The target was an RNA polymerase sigma subunit from Gammaproteobacteria.

Target sequence: MSDKEQSDEALYRLFRKGDDRAFETLYQRYRQTLYLFLLRSSHCTGDADELYQDVWSRIISAGKPFDGGSFKAYAFRIARNLIIDRYRRAHLTLVTDQESLHESVQPGKSVEEQMHDEECSERLKRYIGQLPVEQREVFLLKEEAGLTLAQIAAMIDTGRETVKSRMRYALKQLRQRLEECL

Starting binder sequence: MEEKIEKLAKKAKKLIKKNKNSKKIREPAIQEYMELRELFKKAGNKKEREKIWFLLILILLIIVKLD

Structure prediction before any mutation:
Amino acid sequence: MSDKEQSDEALYRLFRKGDDRAFETLYQRYRQTLYLFLLRSSHCTGDADELYQDVWSRIISAGKPFDGGSFKAYAFRIARNLIIDRYRRAHLTLVTDQESLHESVQPGKSVEEQMHDEECSERLKRYIGQLPVEQREVFLLKEEAGLTLAQIAAMIDTGRETVKSRMRYALKQLRQRLEECL
Amino acid sequence: MEEKIEKLAKKAKKLIKKNKNSKKIREPAIQEYMELRELFKKAGNKKEREKIWFLLILILLIIVKLD
Repeated sequence: MSDKEQSDEALYRLFRKGDDRAFETLYQRYRQTLYLFLLRSSHCTGDADELYQDVWSRIISAGKPFDGGSFKAYAFRIARNLIIDRYRRAHLTLVTDQESLHESVQPGKSVEEQMHDEECSERLKRYIGQLPVEQREVFLLKEEAGLTLAQIAAMIDTGRETVKSRMRYALKQLRQRLEECL
Repeated sequence: MEEKIEKLAKKAKKLIKKNKNSKKIREPAIQEYMELRELFKKAGNKKEREKIWFLLILILLIIVKLD
């Protein structure tokens, strides 16, 4: 049976039984989205790399399989918990330096639309980094990880209205700050 | 893949241009968001995912404004 046609949950069960090919398929499915979630939740690239390795270490070393449900929700719960551990010790709010945004800008052929899109993309990344941590995590869990608001509420152990409010505030701030891009 | 991204990018820019003056673009914007979301699931490399994601977020911000 082809590993690529199986659900994440089926692949995880095969991995738990020693099927290394199933693990590799599962790893490749989550490689980019998990890393980007961690990167955008982190204050520097070094944190994202370390957290990424830690997430997979926890998935590999888990003593007990999760009791059904979504593997995606399980994996991102681990990622979220590791982020919380990292940043609760460091205190919540950090201001993103505008100089690091400028380092990401590439000089290119001067096509005004292309330059505008690149500038707006870098601004989006910076403004996501400036969101309060509780709003940023909900935004990224929804829009990067692809979890539902119900799944996020269960993961965070809070009410759906609180999750909706955090999402609404995140979108409002991003909309206001990116008005020139709209 | 690249061609689909460019097609959706052009459509997104048209919607952005119209957003301040008409709530009539809300339904087209929602449709665009859904198409971008599906394309995002299929993106094979980091560069494609980031480009699609950026467009997807911009359209989402327009939809939220129109509410």

All structures and binding effects described here were predicted by computation, not measured.

The first candidate swapped F54M, I57F and L60F into the binder's third helix, and predicted binding was severely impaired. In the starting design, Phe54 lay against target Cys120, Ser121 and Leu124, Ile57 against Leu124, Phe139 and Glu143, and Leu60 against Glu143 and Leu171. The candidate could not be placed reliably on the target. New rings on neighbouring turns may have crowded the interface, but no single mutation could be blamed.

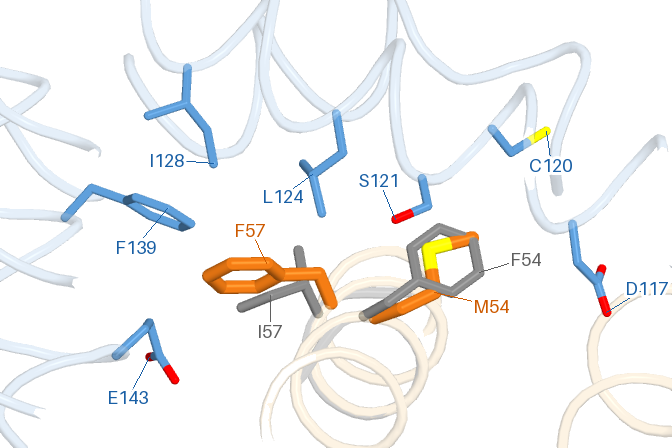
F54M and I57F overlaid on the parent's pose near target Cys120, Leu124 and Phe139, with old side chains gray, new ones orange and target residues blue. Each close-up shows one of several predicted models, with close polar atoms joined by dashes; a bond that most other predictions lack is treated as absent in the text.

With W53F, F54W and L61I on the same helix, predicted binding deteriorated sharply. Binder Trp53 had nestled among target Arg40, Leu124, Ile128, Phe139, Leu140, Glu143 and Glu144, hydrogen bonding to the Glu143 backbone. Leu61 had covered target Leu171, Leu174, Arg175, Leu178 and Leu182. Again no trustworthy binding mode emerged, leaving no new contacts to interpret.

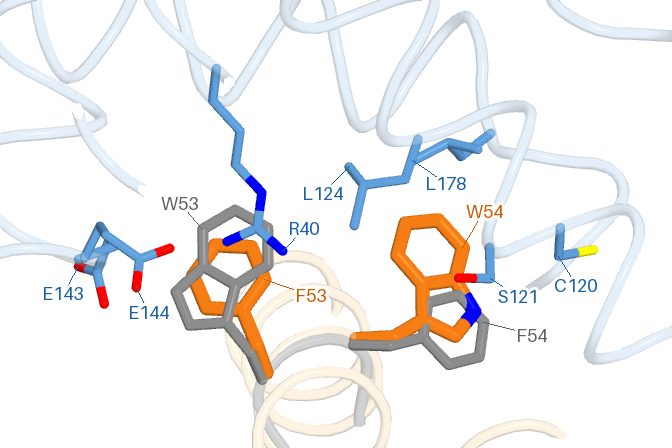
W53F and F54W overlaid on the parent's pose, with target Arg40, Cys120, Leu124 and Glu143.

Once W53F and L61I were made without F54W, the modelled interaction was strengthened, and this became the parent sequence. Phe53 kept most of the tryptophan's neighbours but gave up Leu140 and the hydrogen bond, while Ile61 touched only target Leu174 and Arg175. Elsewhere, binder Phe40 and Arg49 made new contacts with target Glu144 and binder Lys46 reached Leu36, although binder Glu50 lost its salt bridge to Arg40. The smaller ring may have let the binder settle differently, but the two mutations shared the credit. The comparison did single out F54W as the damaging change in the previous candidate, perhaps because an indole was too bulky there.

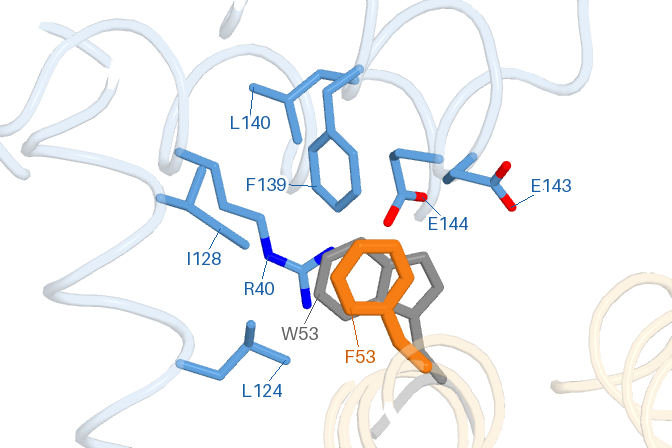
W53F among target Arg40, Leu124, Ile128, Phe139, Leu140, Glu143 and Glu144.

Calculations on V64E, near the end of the third helix, suggested better binding. Valine had only grazed target Leu171. The longer glutamate rested against that leucine and formed a salt bridge with target Arg175, a plausible source of the gain, even as binder Lys13 lost a salt bridge to Glu113. Glu64 was carried forward.

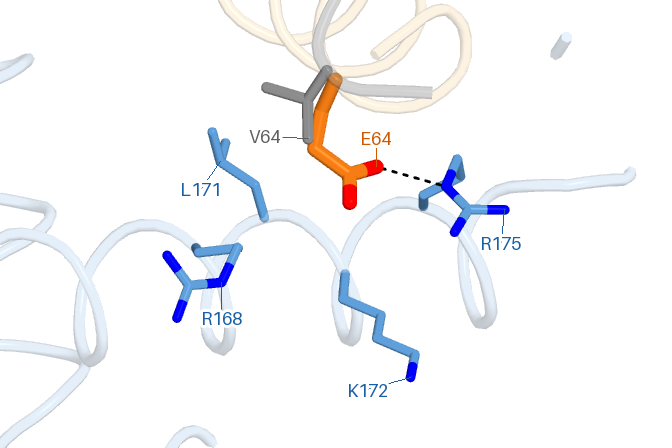
V64E beside target Arg168, Leu171, Lys172 and Arg175.

For the binder carrying I16F, F54L and L58V, predicted association was strongly disfavored relative to the parent sequence. Phe16, on the first helix, and Val58, on the third, both met target Leu182, which the old residues had also reached. Leu54 held on to target Leu124 but lost Cys120 and Ser121, and binder Lys13 lost its salt bridge to Asp117. Thinner coverage of this target helix was a likely cause, though the mutations were not separated.

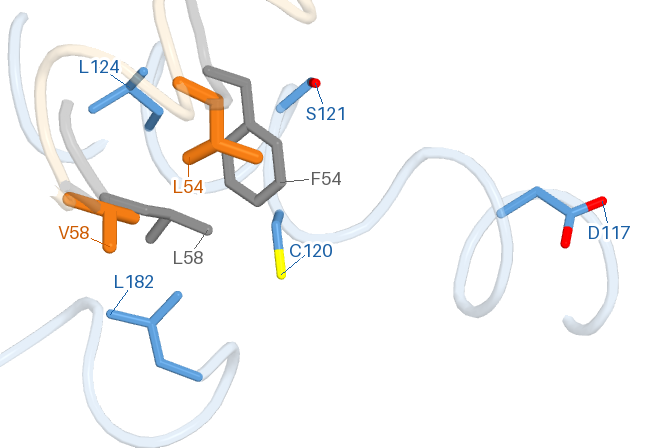
F54L and L58V with target Asp117, Cys120, Ser121, Leu124 and Leu182.

Placed alone in the parent sequence, I16W impaired predicted binding. The tryptophan kept the isoleucine's contact with target Leu182 and extended to Glu179. Since it touched more of the target, the contacts did not account for the loss.

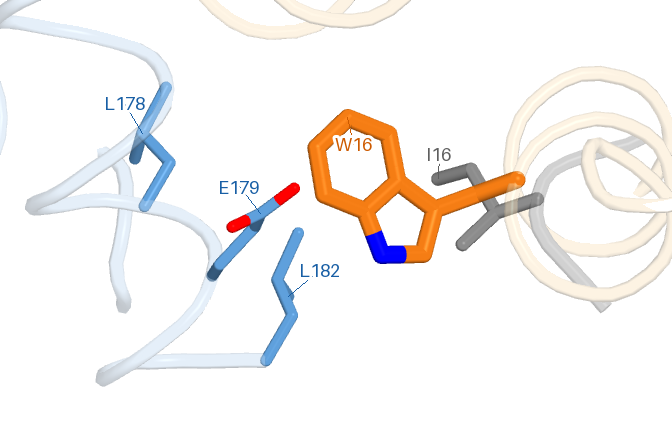
I16W next to target Leu178, Glu179 and Leu182.

With E2R, K13G and I16M, all in the first helix, computed binding also deteriorated. Position 2 made no lasting contact with either side chain, and Met16 lay on target Leu182 as isoleucine had. Gly13 gave up the lysine's salt bridge to target Asp117. That loss, along with glycine's tendency to loosen helices, offered a reasonable but unproven explanation.

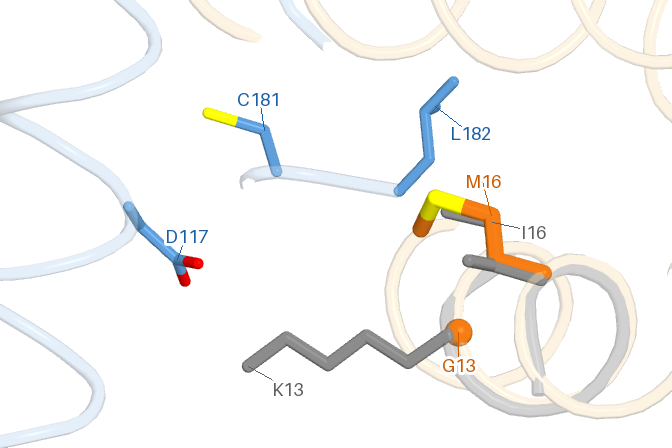
I16M and K13G with target Asp117, Cys181 and Leu182.

Once K13R and I57T were introduced, the predicted interaction was strengthened, and both entered the parent sequence. Arg13 preserved the salt bridge to target Asp117. Thr57, in the middle of the third helix, kept its contacts with target Leu124 and Phe139 but no longer touched Glu143, against which Tyr33 of the binder's second helix now packed. A smaller, more polar residue may have suited the border between hydrophobic side chains and that glutamate, but the arginine could equally have been responsible.

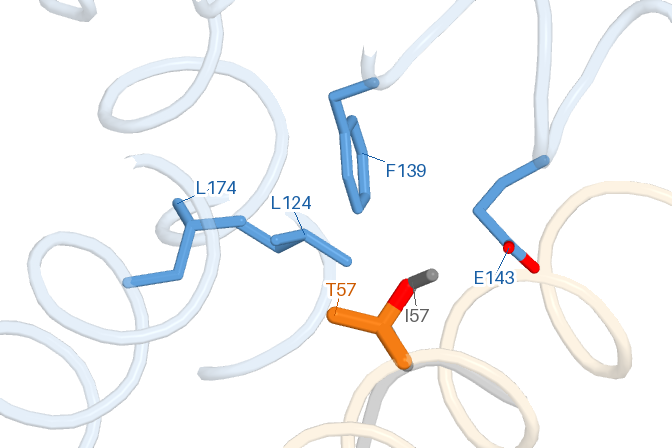
I57T among target Leu124, Phe139, Glu143 and Leu174.

Modelling F54H suggested poorer binding. Histidine still met target Cys120, Ser121 and Leu124, but lost the contact with Asp117 that Phe54 made in this parent. A new contact between binder Glu50 and target Leu36 did not compensate. The smaller, polar ring was probably a worse cover for the cysteine and leucine. Together with the tryptophan result, this suggested that both size and hydrophobicity mattered here.

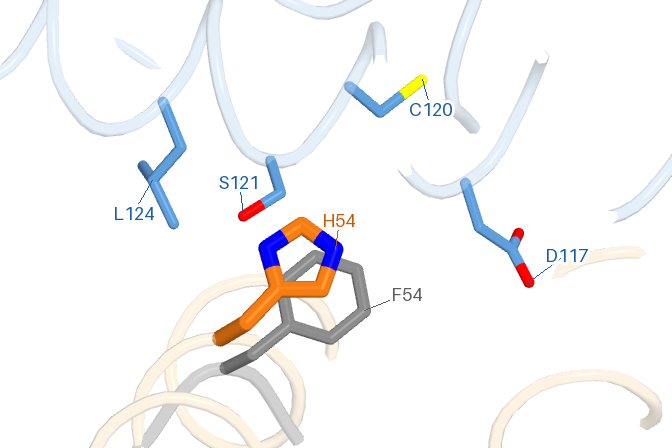
F54H against target Asp117, Cys120, Ser121 and Leu124.

For the candidate with R13F and L58F, computed association was much less favorable than for the parent sequence. Phe13 lay against target Asp117 with no charge to pair with it, and binder Phe54 lost contact with that aspartate. Phe58 pressed on target Leu178, Cys181 and Leu182, where leucine had only brushed the latter two. The missing salt bridge, crowding at position 58, or both may have outweighed the added packing.

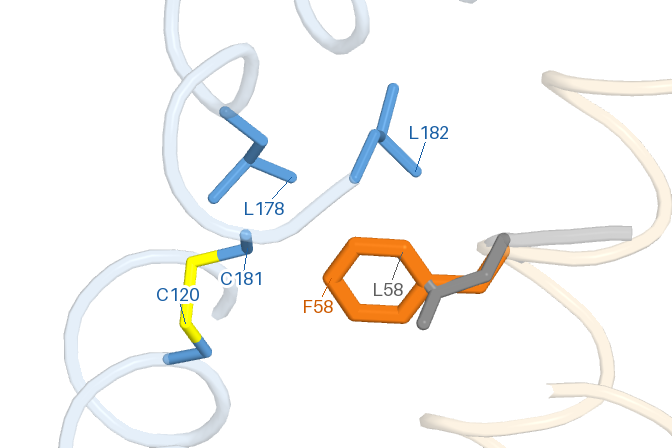
L58F with target Cys120, Leu178, Cys181 and Leu182.

Swapped into the parent sequence, F53Q greatly impaired predicted binding. Glutamine hydrogen bonded to target Arg40 and Glu144, and binder Arg37 gained a hydrogen bond to the Lys142 backbone. However, the ring's packing against target Leu124, Ile128 and Phe139 disappeared. Polar bonds at the rim of this pocket apparently could not replace filling its hydrophobic interior.

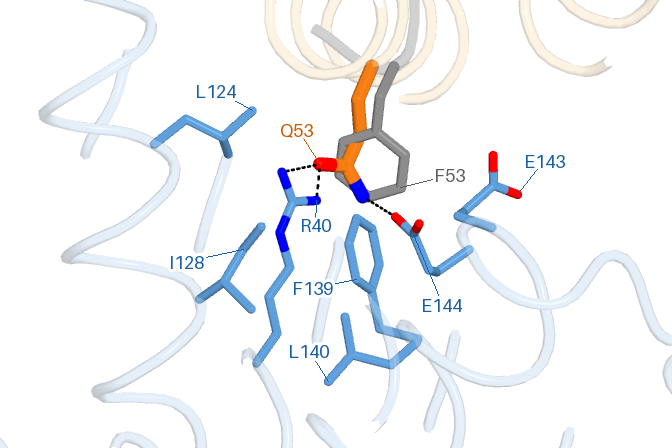
F53Q among target Arg40, Leu124, Ile128, Phe139, Glu143 and Glu144.

With I16W, K46R and L60A together, predicted binding improved, and all three joined the parent sequence. Trp16 now spanned target Leu178, Glu179 and Leu182. Arg46, at the start of the third helix, lay on target Leu36 as lysine had. Ala60 kept target Leu171 but withdrew from Glu143, and binder Arg37 also stopped packing against that glutamate. Meanwhile, binder Phe54 gained Leu182 and Ile61 gained Leu171, so trimming position 60 may have let the helix sit closer. I16W had been unfavorable alone in an earlier parent, so either it depended on its surroundings or the other mutations offset its cost.

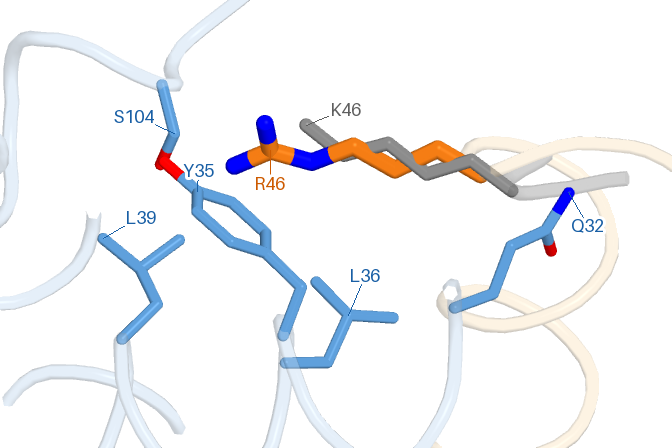
K46R with target Gln32, Tyr35, Leu36 and Leu39.

Once R49Y was made, early in the third helix, the modelled interaction remained about as in the parent sequence, which was kept. Tyrosine reproduced the arginine's packing on target Gln32, Thr33 and Leu36 and its hydrogen bond to Thr33. It replaced the salt bridge to Glu144 with packing and a hydrogen bond. Binder Glu50 also regained its salt bridge to Arg40, and the backbone of binder Arg46 bonded to Gln32. A long side chain with a polar tip seemed sufficient, charged or not.

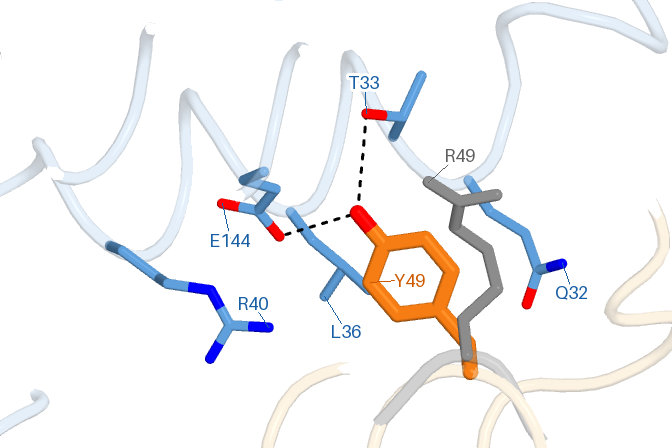
R49Y with target Gln32, Thr33, Leu36, Arg40 and Glu144.

Calculations on K10R and G44K suggested essentially unchanged binding, and neither was retained. Position 10, on the first helix, made no persistent contact before or after. Lys44, in the loop preceding the third helix, only skimmed target Arg31 and Gln32, where glycine had made no lasting contact. Both sites were probably too peripheral to matter.

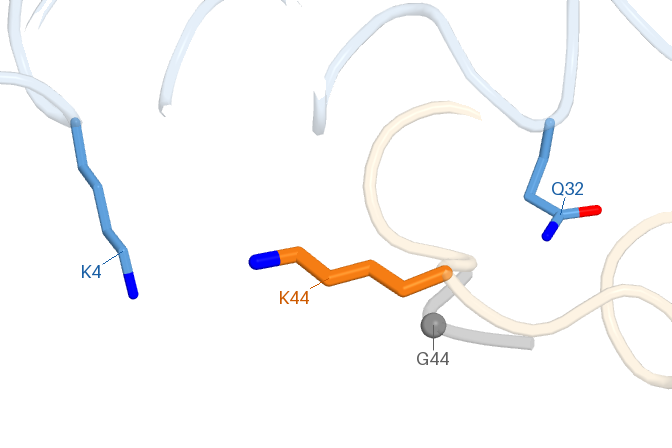
G44K near target Lys4 and Gln32.

For the binder carrying N45D and R49Y, predicted association was on par with the parent sequence, which again stayed. Asp45, in the same loop, brushed target Gln32, whereas asparagine had no regular partner. Tyr49 repeated its earlier contacts. Binder Arg13 added a salt bridge to target Glu113 and the Arg46 backbone again bonded to Gln32, with no evident net benefit.

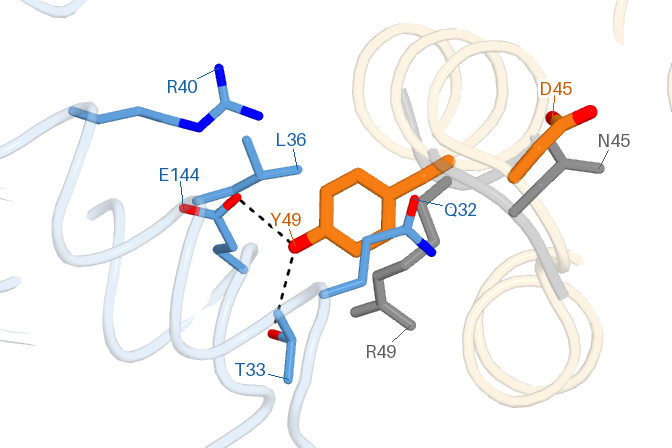
R49Y and N45D with target Gln32, Thr33, Leu36, Arg40 and Glu144.

The best design therefore carried K13R, I16W, K46R, W53F, I57T, L60A, L61I and V64E. It had a confidently modelled interface and was predicted to bind far better than the starting design.

Final binder sequence: MEEKIEKLAKKARKLWKKNKNSKKIREPAIQEYMELRELFKKAGNRKEREKIFFLLTLIAIIIEKLD

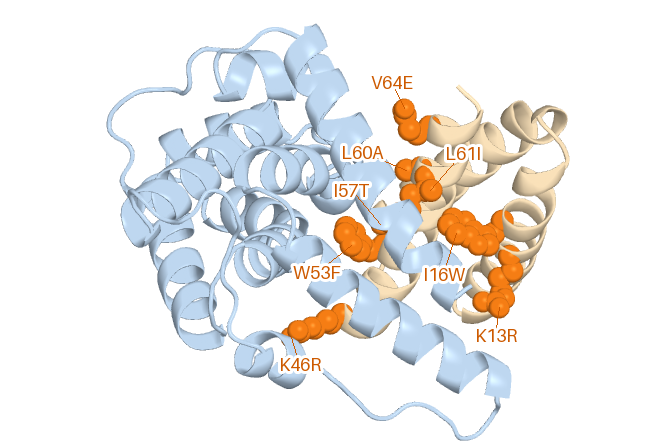
The final complex, with the target pale blue, the binder pale orange and side chains that differ from the start shown as orange spheres.

The predictions favored an interface built on the binder's third helix, with a hydrophobic ring at 53 against target Leu124, Ile128 and Phe139, and phenylalanine at 54 over Cys120, Ser121 and Leu124. Beyond these they favored compact residues, Thr57, Ala60 and Ile61, facing target Phe139, Leu171 and Leu174, with Leu58 and Trp16 beside Leu182. The new residues in that group were accepted only in combination.

Around this core, the models favored a positive charge at 13 for target Asp117 and glutamate at 64 near Arg168 and Arg175, although its salt bridge to Arg175 was absent from the final model. Binder Tyr33 and Arg37 engaged target Glu143, and Glu50 paired with Lys125, but these were never varied. Position 49 accepted arginine or tyrosine. The predictions argued most directly against glutamine at 53 and tryptophan or histidine at 54. Less conclusively, they argued against removing the charge at 13 or placing phenylalanine at 57, 58 or 60.